# Side-chain changes in a minibinder against a DjlA domain protein

The target was a bacterial co-chaperone DjlA N-terminal domain-containing protein.

Target sequence: MNDDLLNPHSALIYIMVLVSAADNKMTDRELMQIGEQVRNLPIFQGFDEEELVPLSEDCAKKLSAPGGLNQVLDLIVASLPAKLSETAYAIACEIAAADLHVEQEELQLLQQLRYSLDLDRLTAAAIERGVRARHTTL

Starting minibinder sequence: DDEDFSEEELEALAVRIIIRIARLLIYFLYLRARDDGGDDDDDREDFEEEIADIRARMQRLVARRLR

Backbone model:
Amino acid sequence: MNDDLLNPHSALIYIMVLVSAADNKMTDRELMQIGEQVRNLPIFQGFDEEELVPLSEDCAKKLSAPGGLNQVLDLIVASLPAKLSETAYAIACEIAAADLHVEQEELQLLQQLRYSLDLDRLTAAAIERGVRARHTTL
Amino acid sequence: DDEDFSEEELEALAVRIIIRIARLLIYFLYLRARDDGGDDDDDREDFEEEIADIRARMQRLVARRLR
């Protein structure tokens, strides 16, 4: 039973993979953003970047089963410590904001993630606002 | 306010995600190769074979979902 849970790094990678891949256009900005998050965020200290490929492929394999998207989302939420819920949502929002164009399916995925992580509306809105502020240009 | 994904919508979304993960995998392999890319010119051909293998595997996952 617990043998199926992801470690927290893997769960965060799954989130980034799902959100990035839900976008109808995958721009170079989104691809670069995943790498930058893994290299730069304190939460990923100690994570081996060589794991990005096998983890992403494992995610795709799980998605290929019937009902796989719901099962993957449930696995992510079950695998994350509650203290990382805000971090997970912020990472997801940063990926979604990378190309300044958010598809409807991506928005629905973010809404489902917010609900599953049990984030209240004010907390989620603050995260979204902070991410948007980081992407403002001159 | 109670808009669940229909089963058809979930299937379609899952297929699109799988297809796009193939592109992510190729990018991640490219990042890995950058760290190693100065060592061996024959690694370029092996890298391209790995890309083709990944695409084939992802295509099989997509075909499994399309019923």
């Amino acid at each position: 039973m617990n043998d199926d849970l992801l470690n927290p790094h893997s769960a965060l990678i799954y989130i980034m993979v799902l959100v990035s891949a839900a976008d109808n256009k995958m721009t170079d900005r989104e691809l670069m953003q995943i790498g930058e998050q893994v290299r730069n965020l304190p939460i990923f200290q100690g994570f081996d970047e060589e794991e990005l490929v096998p983890l992403s492929e494992d995610c795709a394999k799980k998605l290929s089963a019937p009902g796989g998207l719901n099962q993957v989302l449930d696995l992510i939420v079950a695998s994350l410590p509650a203290k990382l819920s805000e971090t997970a949502y912020a990472i997801a929002c940063e990926i979604a904001a990378a190309d300044l164009h958010v598809e409807q399916e991506e928005l629905q995925l973010l809404q489902q993630l917010r609900y599953s992580l049990d984030l209240d509306r004010l907390t989620a809105a603050a995260i979204e606002r902070g991410v948007r502020a980081r992407h403002t240009t001159l | 306010d109670d808009e669940d994904f229909s089963e058809e919508e979930l299937e379609a979304l899952a297929v699109r995600i799988i297809i796009r993960i193939a592109r992510l995998l190729i990018y991640f392999l490219y990042l890995r190769a950058r760290d190693d890319g100065g060592d061996d010119d024959d690694d370029r051909e092996d890298f391209e074979e790995e890309i083709a293998d990944i695409r084939a595997r992802m295509q099989r996952l997509v075909a499994r979902r399309l019923r």

All structures and binding effects described here were computed, and none was measured.

## D2L/I17M

Binder D2, in the N-terminal loop, had no steady partner, while I17, on the first helix, lay against target L18, A21, A22 and L63. The variant's predicted affinity rose above that of the starting design, and it became the parent, the design on which further changes were made.

L2 reached target L107, Q108 and Q111, and M17 exchanged target L63 for L69 while keeping its other partners. Better nonpolar packing probably helped, but neither change was tested alone.

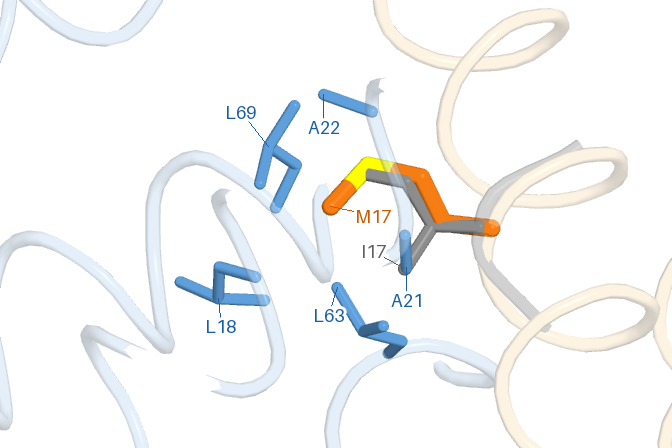
I17M, with the old side chain in gray, the new one in orange, and target L18, A21, A22, L63 and L69 in blue. Throughout, dashed lines are the polar contacts of just the one model drawn; the discussion ignores those that don't recur across predictions.

## L25W

Binder L25, on the first helix, rested on target V53, S56 and E57. With tryptophan there, computed affinity for the target decreased sharply, and the parent was kept.

The variant could not be placed on the target with confidence. A likely explanation was that the rigid indole ring needed more room than this site offered.

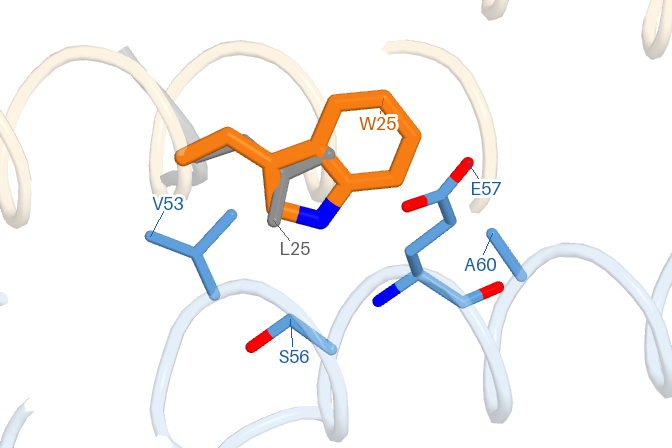
L25W beside target V53, S56, E57 and A60.

## D36R

Binder D36, late in the first helix, made no lasting contact with the target. With D36R in place, the binder was predicted to bind better, and the change was carried forward.

R36 formed a salt bridge with target E50. Replacing a short acid with a long, positive side chain apparently outweighed the loss of hydrogen bonds from binder R20 and R65 to the target backbone.

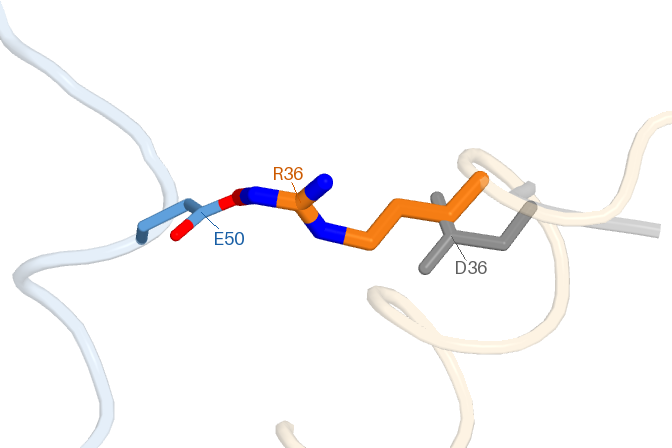
D36R and target E50.

## D1E/L61T

Binder D1 only brushed target Q112, whereas L61, on the second helix, covered target A60, K61 and S64. The variant's modelled affinity sank below the parent's, so both changes were dropped.

E1 found no steady partner, T61 merely grazed target S64, and binder R57 lost its packing against target E57. The shorter, more polar threonine was the likelier cause, although D1E could have contributed.

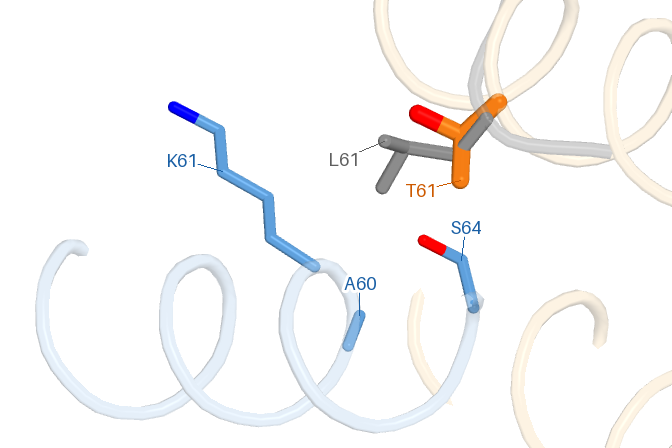
L61T with target A60, K61 and S64.

## M17L/R64Q

In this model of the parent, binder M17 touched target L18, A21, A22, L63 and L69; R64, on the second helix, had no regular partner. Predicted affinity decreased, and the parent stayed.

L17 no longer reached target L18, and Q64 skimmed target S64. Binder I21 also lost target A21, amid other gains and losses. Branched leucine may have fitted this nonpolar patch less well than flexible methionine, though its effect was not isolated.

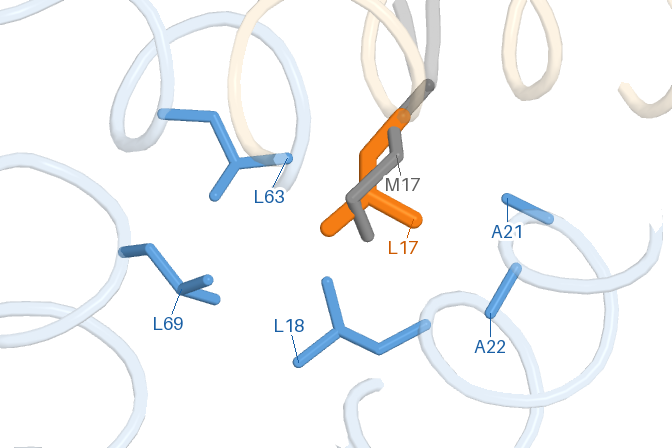
M17L among target L18, A21, A22, L63 and L69.

## Y27N/R57H

Binder Y27, on the first helix, leaned on target L31 and M32, and R57, on the second, formed a salt bridge with target E57. With both changes, the binder was expected to bind far worse, and neither was kept.

N27 retained only target L31. H57 still lay against target E57, but with a hydrogen bond in place of the salt bridge. Losing the aromatic surface, the charge pair or both could have explained the drop.

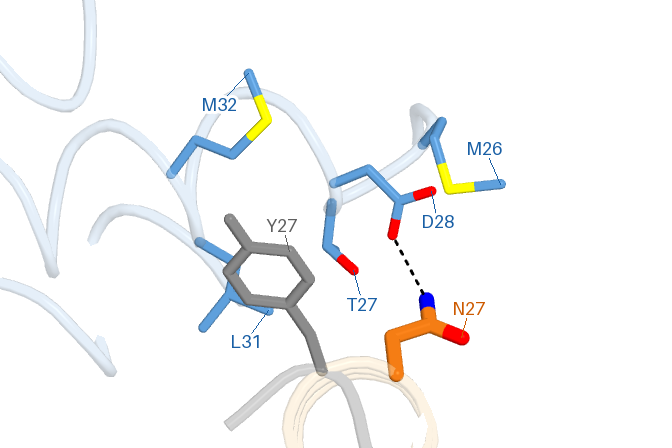
Y27N near target M26, T27, D28, L31 and M32.

## D35R

Binder D35, late in the first helix, paired with target R39 but also sat near the like charge of target E49. The variant's predicted affinity climbed above the parent's, making it the new parent.

R35 formed salt bridges with target E49 and E50. Turning repulsion into attraction seemed worth more than the lost pairing with R39. As at position 36, a lone change showed that arginine suited this acidic patch.

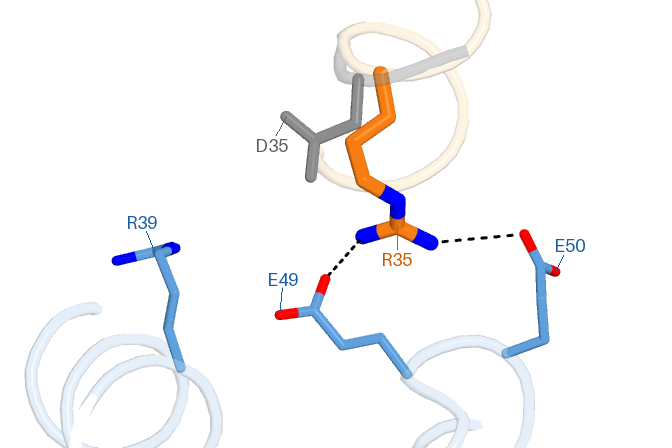
D35R with target R39, E49 and E50.

## M17P/R20K

Binder M17 occupied the patch around target L18 and A22. One turn along, R20 hydrogen-bonded to the backbone of target A21 and lay along target D23, N24 and M26. Computed affinity decreased steeply, and the parent was retained.

No reliable bound structure emerged. Proline lacks a backbone amide hydrogen and probably disturbed the helix, while lysine lacks arginine's flat hydrogen-bonding group. Either change could have been responsible.

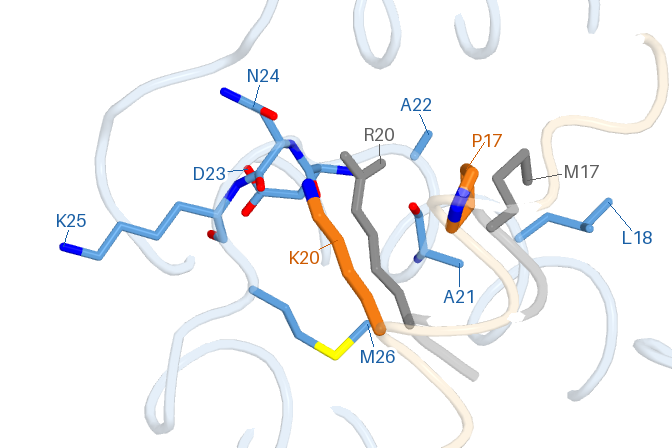
M17P/R20K laid onto the parent's pose, with target L18, A21, A22, D23, N24 and M26.

## L24I/L25T

Midway along the first helix, binder L24 contacted target V17, M26 and L31, and L25 contacted target V53, S56 and E57. With these changes, the binder was modelled as binding better, and both were carried forward.

I24 added target S20 and A21, while T25 hydrogen-bonded to target S56 and still touched V53 and E57. Together with L25W, this suggested that position 25 preferred a compact side chain, although L24I might have supplied the gain.

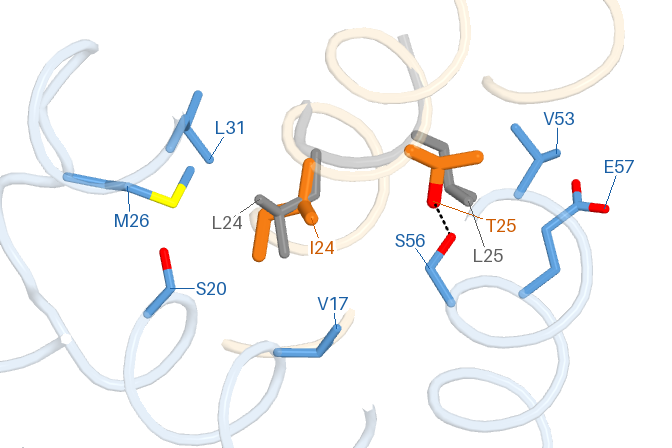
L24I/L25T with target V17, S20, M26, L31, V53, S56 and E57.

## R20I/F28V

Binder R20 engaged target A21 and the loop residues D23, N24 and M26. On the same helix, F28 spanned target V17, I34, L52, V53 and S56. The variant's predicted affinity fell far below the parent's, and it was discarded.

Its position on the target was too uncertain to assign contacts. Isoleucine could not make arginine's side-chain hydrogen bonds, and valine was much smaller than phenylalanine, so both anchors may have weakened.

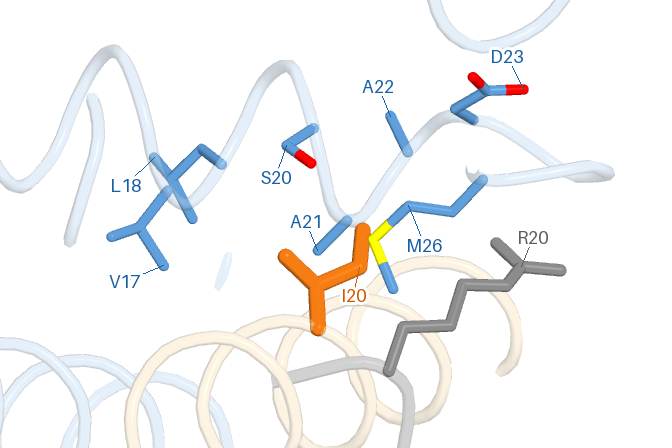
R20I laid onto the parent's pose, near target V17, L18, S20, A21, A22, D23 and M26.

## M17I/I54A

This variant restored the starting isoleucine at binder position 17, where methionine touched target L18, A21, A22, L63 and L69. It also shortened I54, a second-helix residue that grazed target E57. Modelled affinity decreased greatly, leaving the parent in place.

Like leucine earlier, I17 missed target L18, and binder I21 again lost target A21. This supported a role for methionine's reach. A54 still grazed target E57, but might also have loosened packing between the binder's helices.

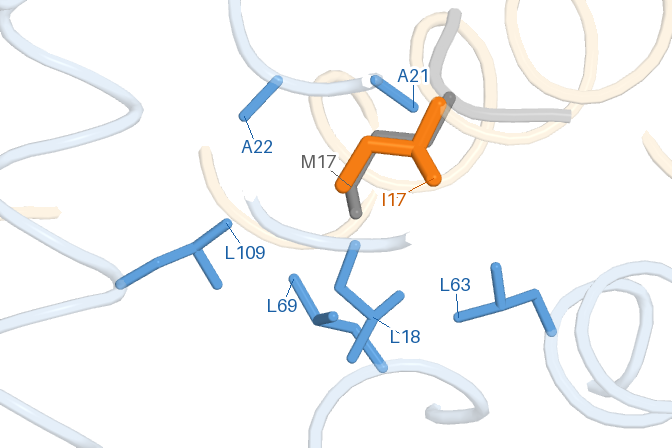
M17I among target L18, A21, A22, L63, L69 and L109.

## L13N/I54N

Binder L13, on the first helix, sat against target L69 and E105, while I54 had only slight contact with target E57. With asparagine at both positions, the binder was predicted to bind much worse, and the parent remained.

N13 had no steady target contact, and binder E11 lost its hydrogen bond to the backbone of target G67. N54 stayed marginal. Lost nonpolar packing on target L69 was a plausible cause, but both variants altering I54 fared badly, so that position may also have mattered.

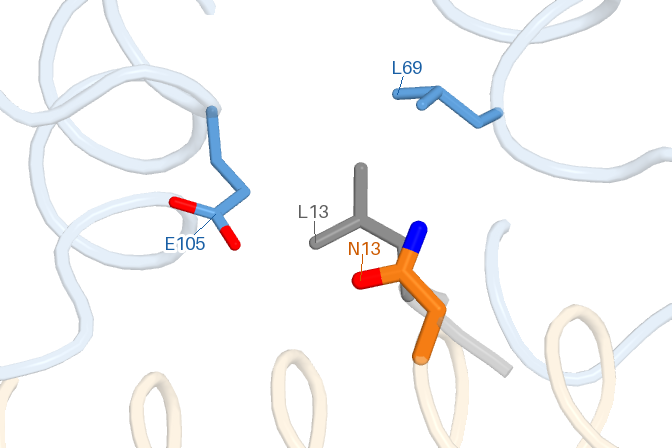
L13N beside target L69 and E105.

## E3N/I21A

Binder E3, in the loop, had no stable partner; I21, on the first helix, nestled among target V17, A21, S56 and A60. The variant's computed affinity sank far below the parent's, and neither change was adopted.

The modelling gave no dependable complex. Several of these target side chains were small, so the binder probably had to supply the bulk, and alanine would have left a gap. An effect of E3N could not be excluded.

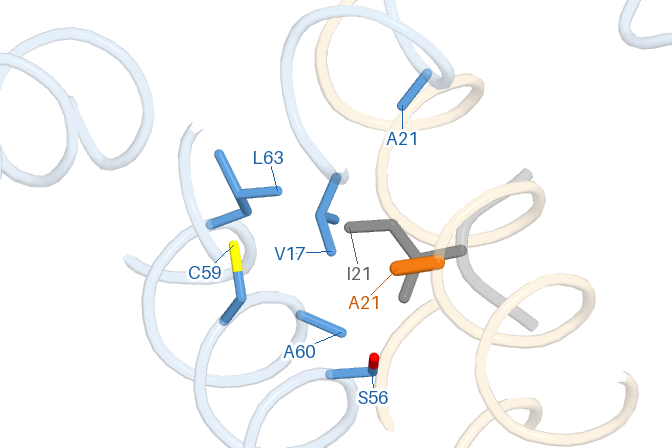
I21A with target V17, A21, S56, C59, A60 and L63.

## D1M/R65A

Binder D1 lacked a steady contact, while R65, near the end of the second helix, hydrogen-bonded to the backbone of target L63, S64 and A65. Predicted affinity for the target increased, and the variant became the parent.

M1 lay across target Q111, Q112 and Y115, and its backbone hydrogen-bonded to target Q108. Binder A65 kept only packing against target S64. The new N-terminal contacts plausibly outweighed the lost hydrogen bonds, though the changes were not separated.

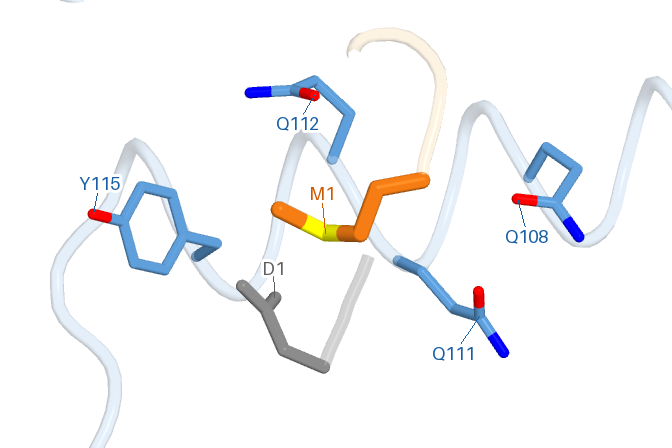
D1M, with the old binder laid onto the new pose, beside target Q108, Q111, Q112 and Y115.

## L31Q/L61V

Binder L31, on the first helix, just reached target G35, and L61 rested on target A60, K61 and S64. With these changes, the binder was expected to bind far worse, so the parent was kept.

Q31 had no steady partner and V61 retained only target A60. The binder shifted, and its M1 lost target Q108, Q111 and Y115. As with threonine, a short, β-branched residue at 61 seemed unable to replace leucine, although neither was tried alone.

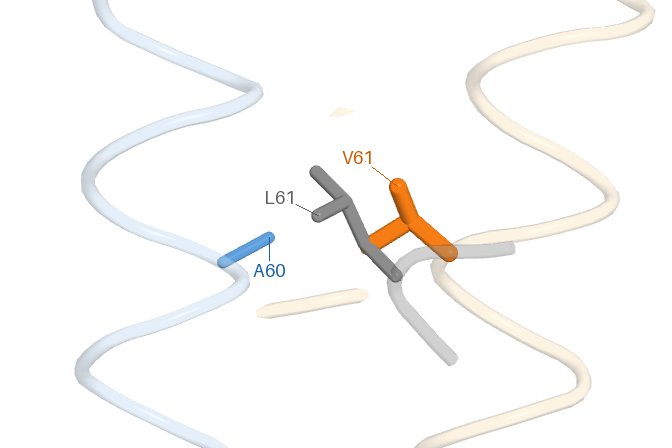
L61V and target A60, with the old binder laid onto the new pose.

## E3S

Binder E3 made only glancing contact with target Q112 in this parent. The variant's predicted affinity stayed about level with the parent's, and the change was not carried forward.

S3 touched the same residue just as lightly. Binder L2 gained contacts with target L109 and Q112 without evident benefit, and the side chain at position 3 appeared to contribute little.

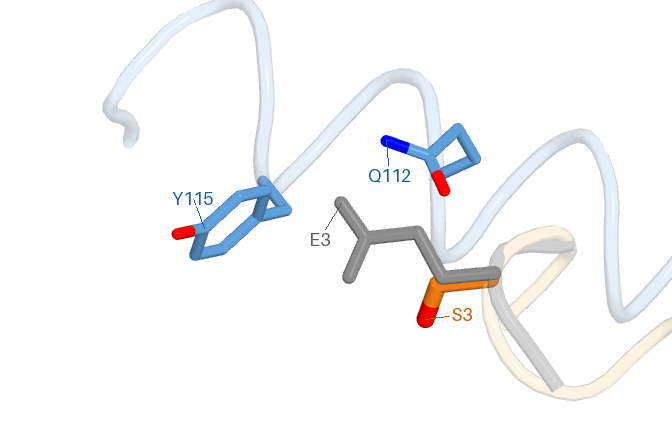
E3S near target Q112 and Y115.

## L10Q/M58I

Binder L10, early in the first helix, skimmed target L69 and N70, while M58, on the second, pressed against target E57 and A60. Computed affinity decreased sharply, and both changes were dropped.

Q10 hydrogen-bonded to target N70, but I58 only brushed target S56. The binder moved, and its M1 lost target Q108, Q111 and Q112. The new contacts apparently could not make up for the lost packing; which change caused the movement remained unclear.

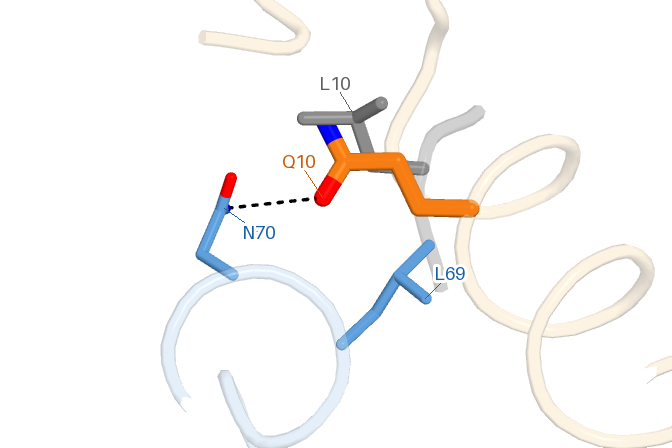
L10Q with target L69 and N70.

## E11D

Binder E11, on the first helix, hydrogen-bonded to the backbone of target G67. With E11D in place, the binder was predicted to bind about the same, and the parent was retained.

D11 made the same bond, suggesting that either acid could reach this target loop.

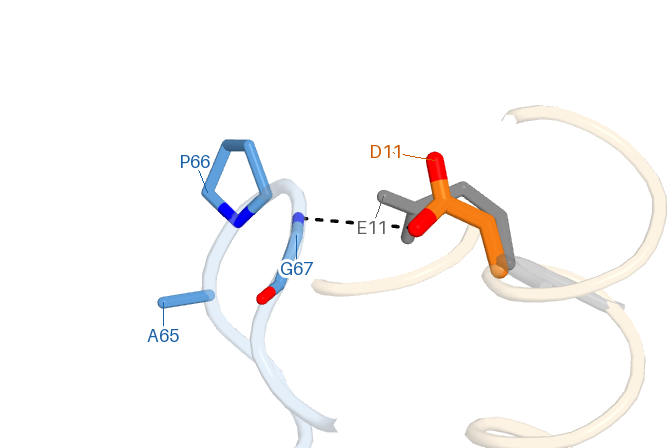
E11D beside target A65, P66 and G67.

## The final design and what the target wanted

The best design carried D1M/D2L/I17M/L24I/L25T/D35R/D36R/R65A. It was predicted to bind far better than the starting design, and its interface was modelled with confidence.

Final sequence: MLEDFSEEELEALAVRMIIRIARITIYFLYLRARRRGGDDDDDREDFEEEIADIRARMQRLVARALR

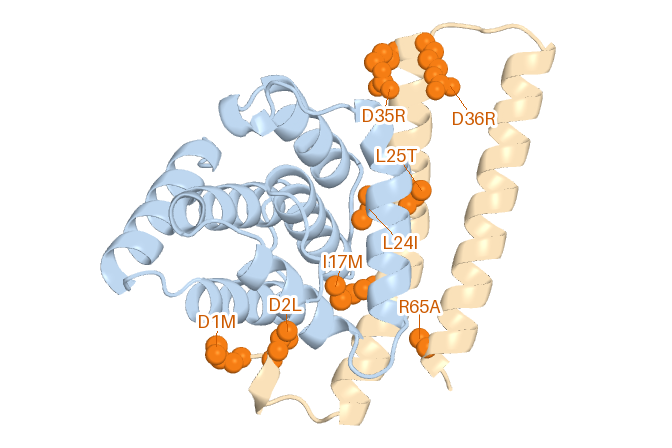
The final complex, with the target in pale blue, the binder in pale orange and side chains that differ from the start as orange spheres.

The predictions favored a largely nonpolar face on the binder's first helix: L13 against target L69, flexible M17 reaching target L18, I21 and I24 over target V17 and A21, and aromatic Y27 and F28 beyond them. Long nonpolar M58 and L61 supported this face from the second helix, around target A60. Nonpolar M1 and L2 extended the interface along the target helix bearing Q108 and Q112.

The clearest charge preference was for arginine at binder positions 35 and 36, facing target E49 and E50, since each was tested alone. The favored design also kept R20 at the backbone of target A21 and R57 paired with target E57, and offered target S56 the hydroxyl of a compact T25.

The predictions argued against tryptophan at binder position 25. Less directly, because the changes came in pairs, they disfavored replacing M17 or R20, shrinking I21, Y27, F28 or L61, and making L13 polar. Serine at position 3 and aspartate at 11 were tolerated but brought no predicted gain.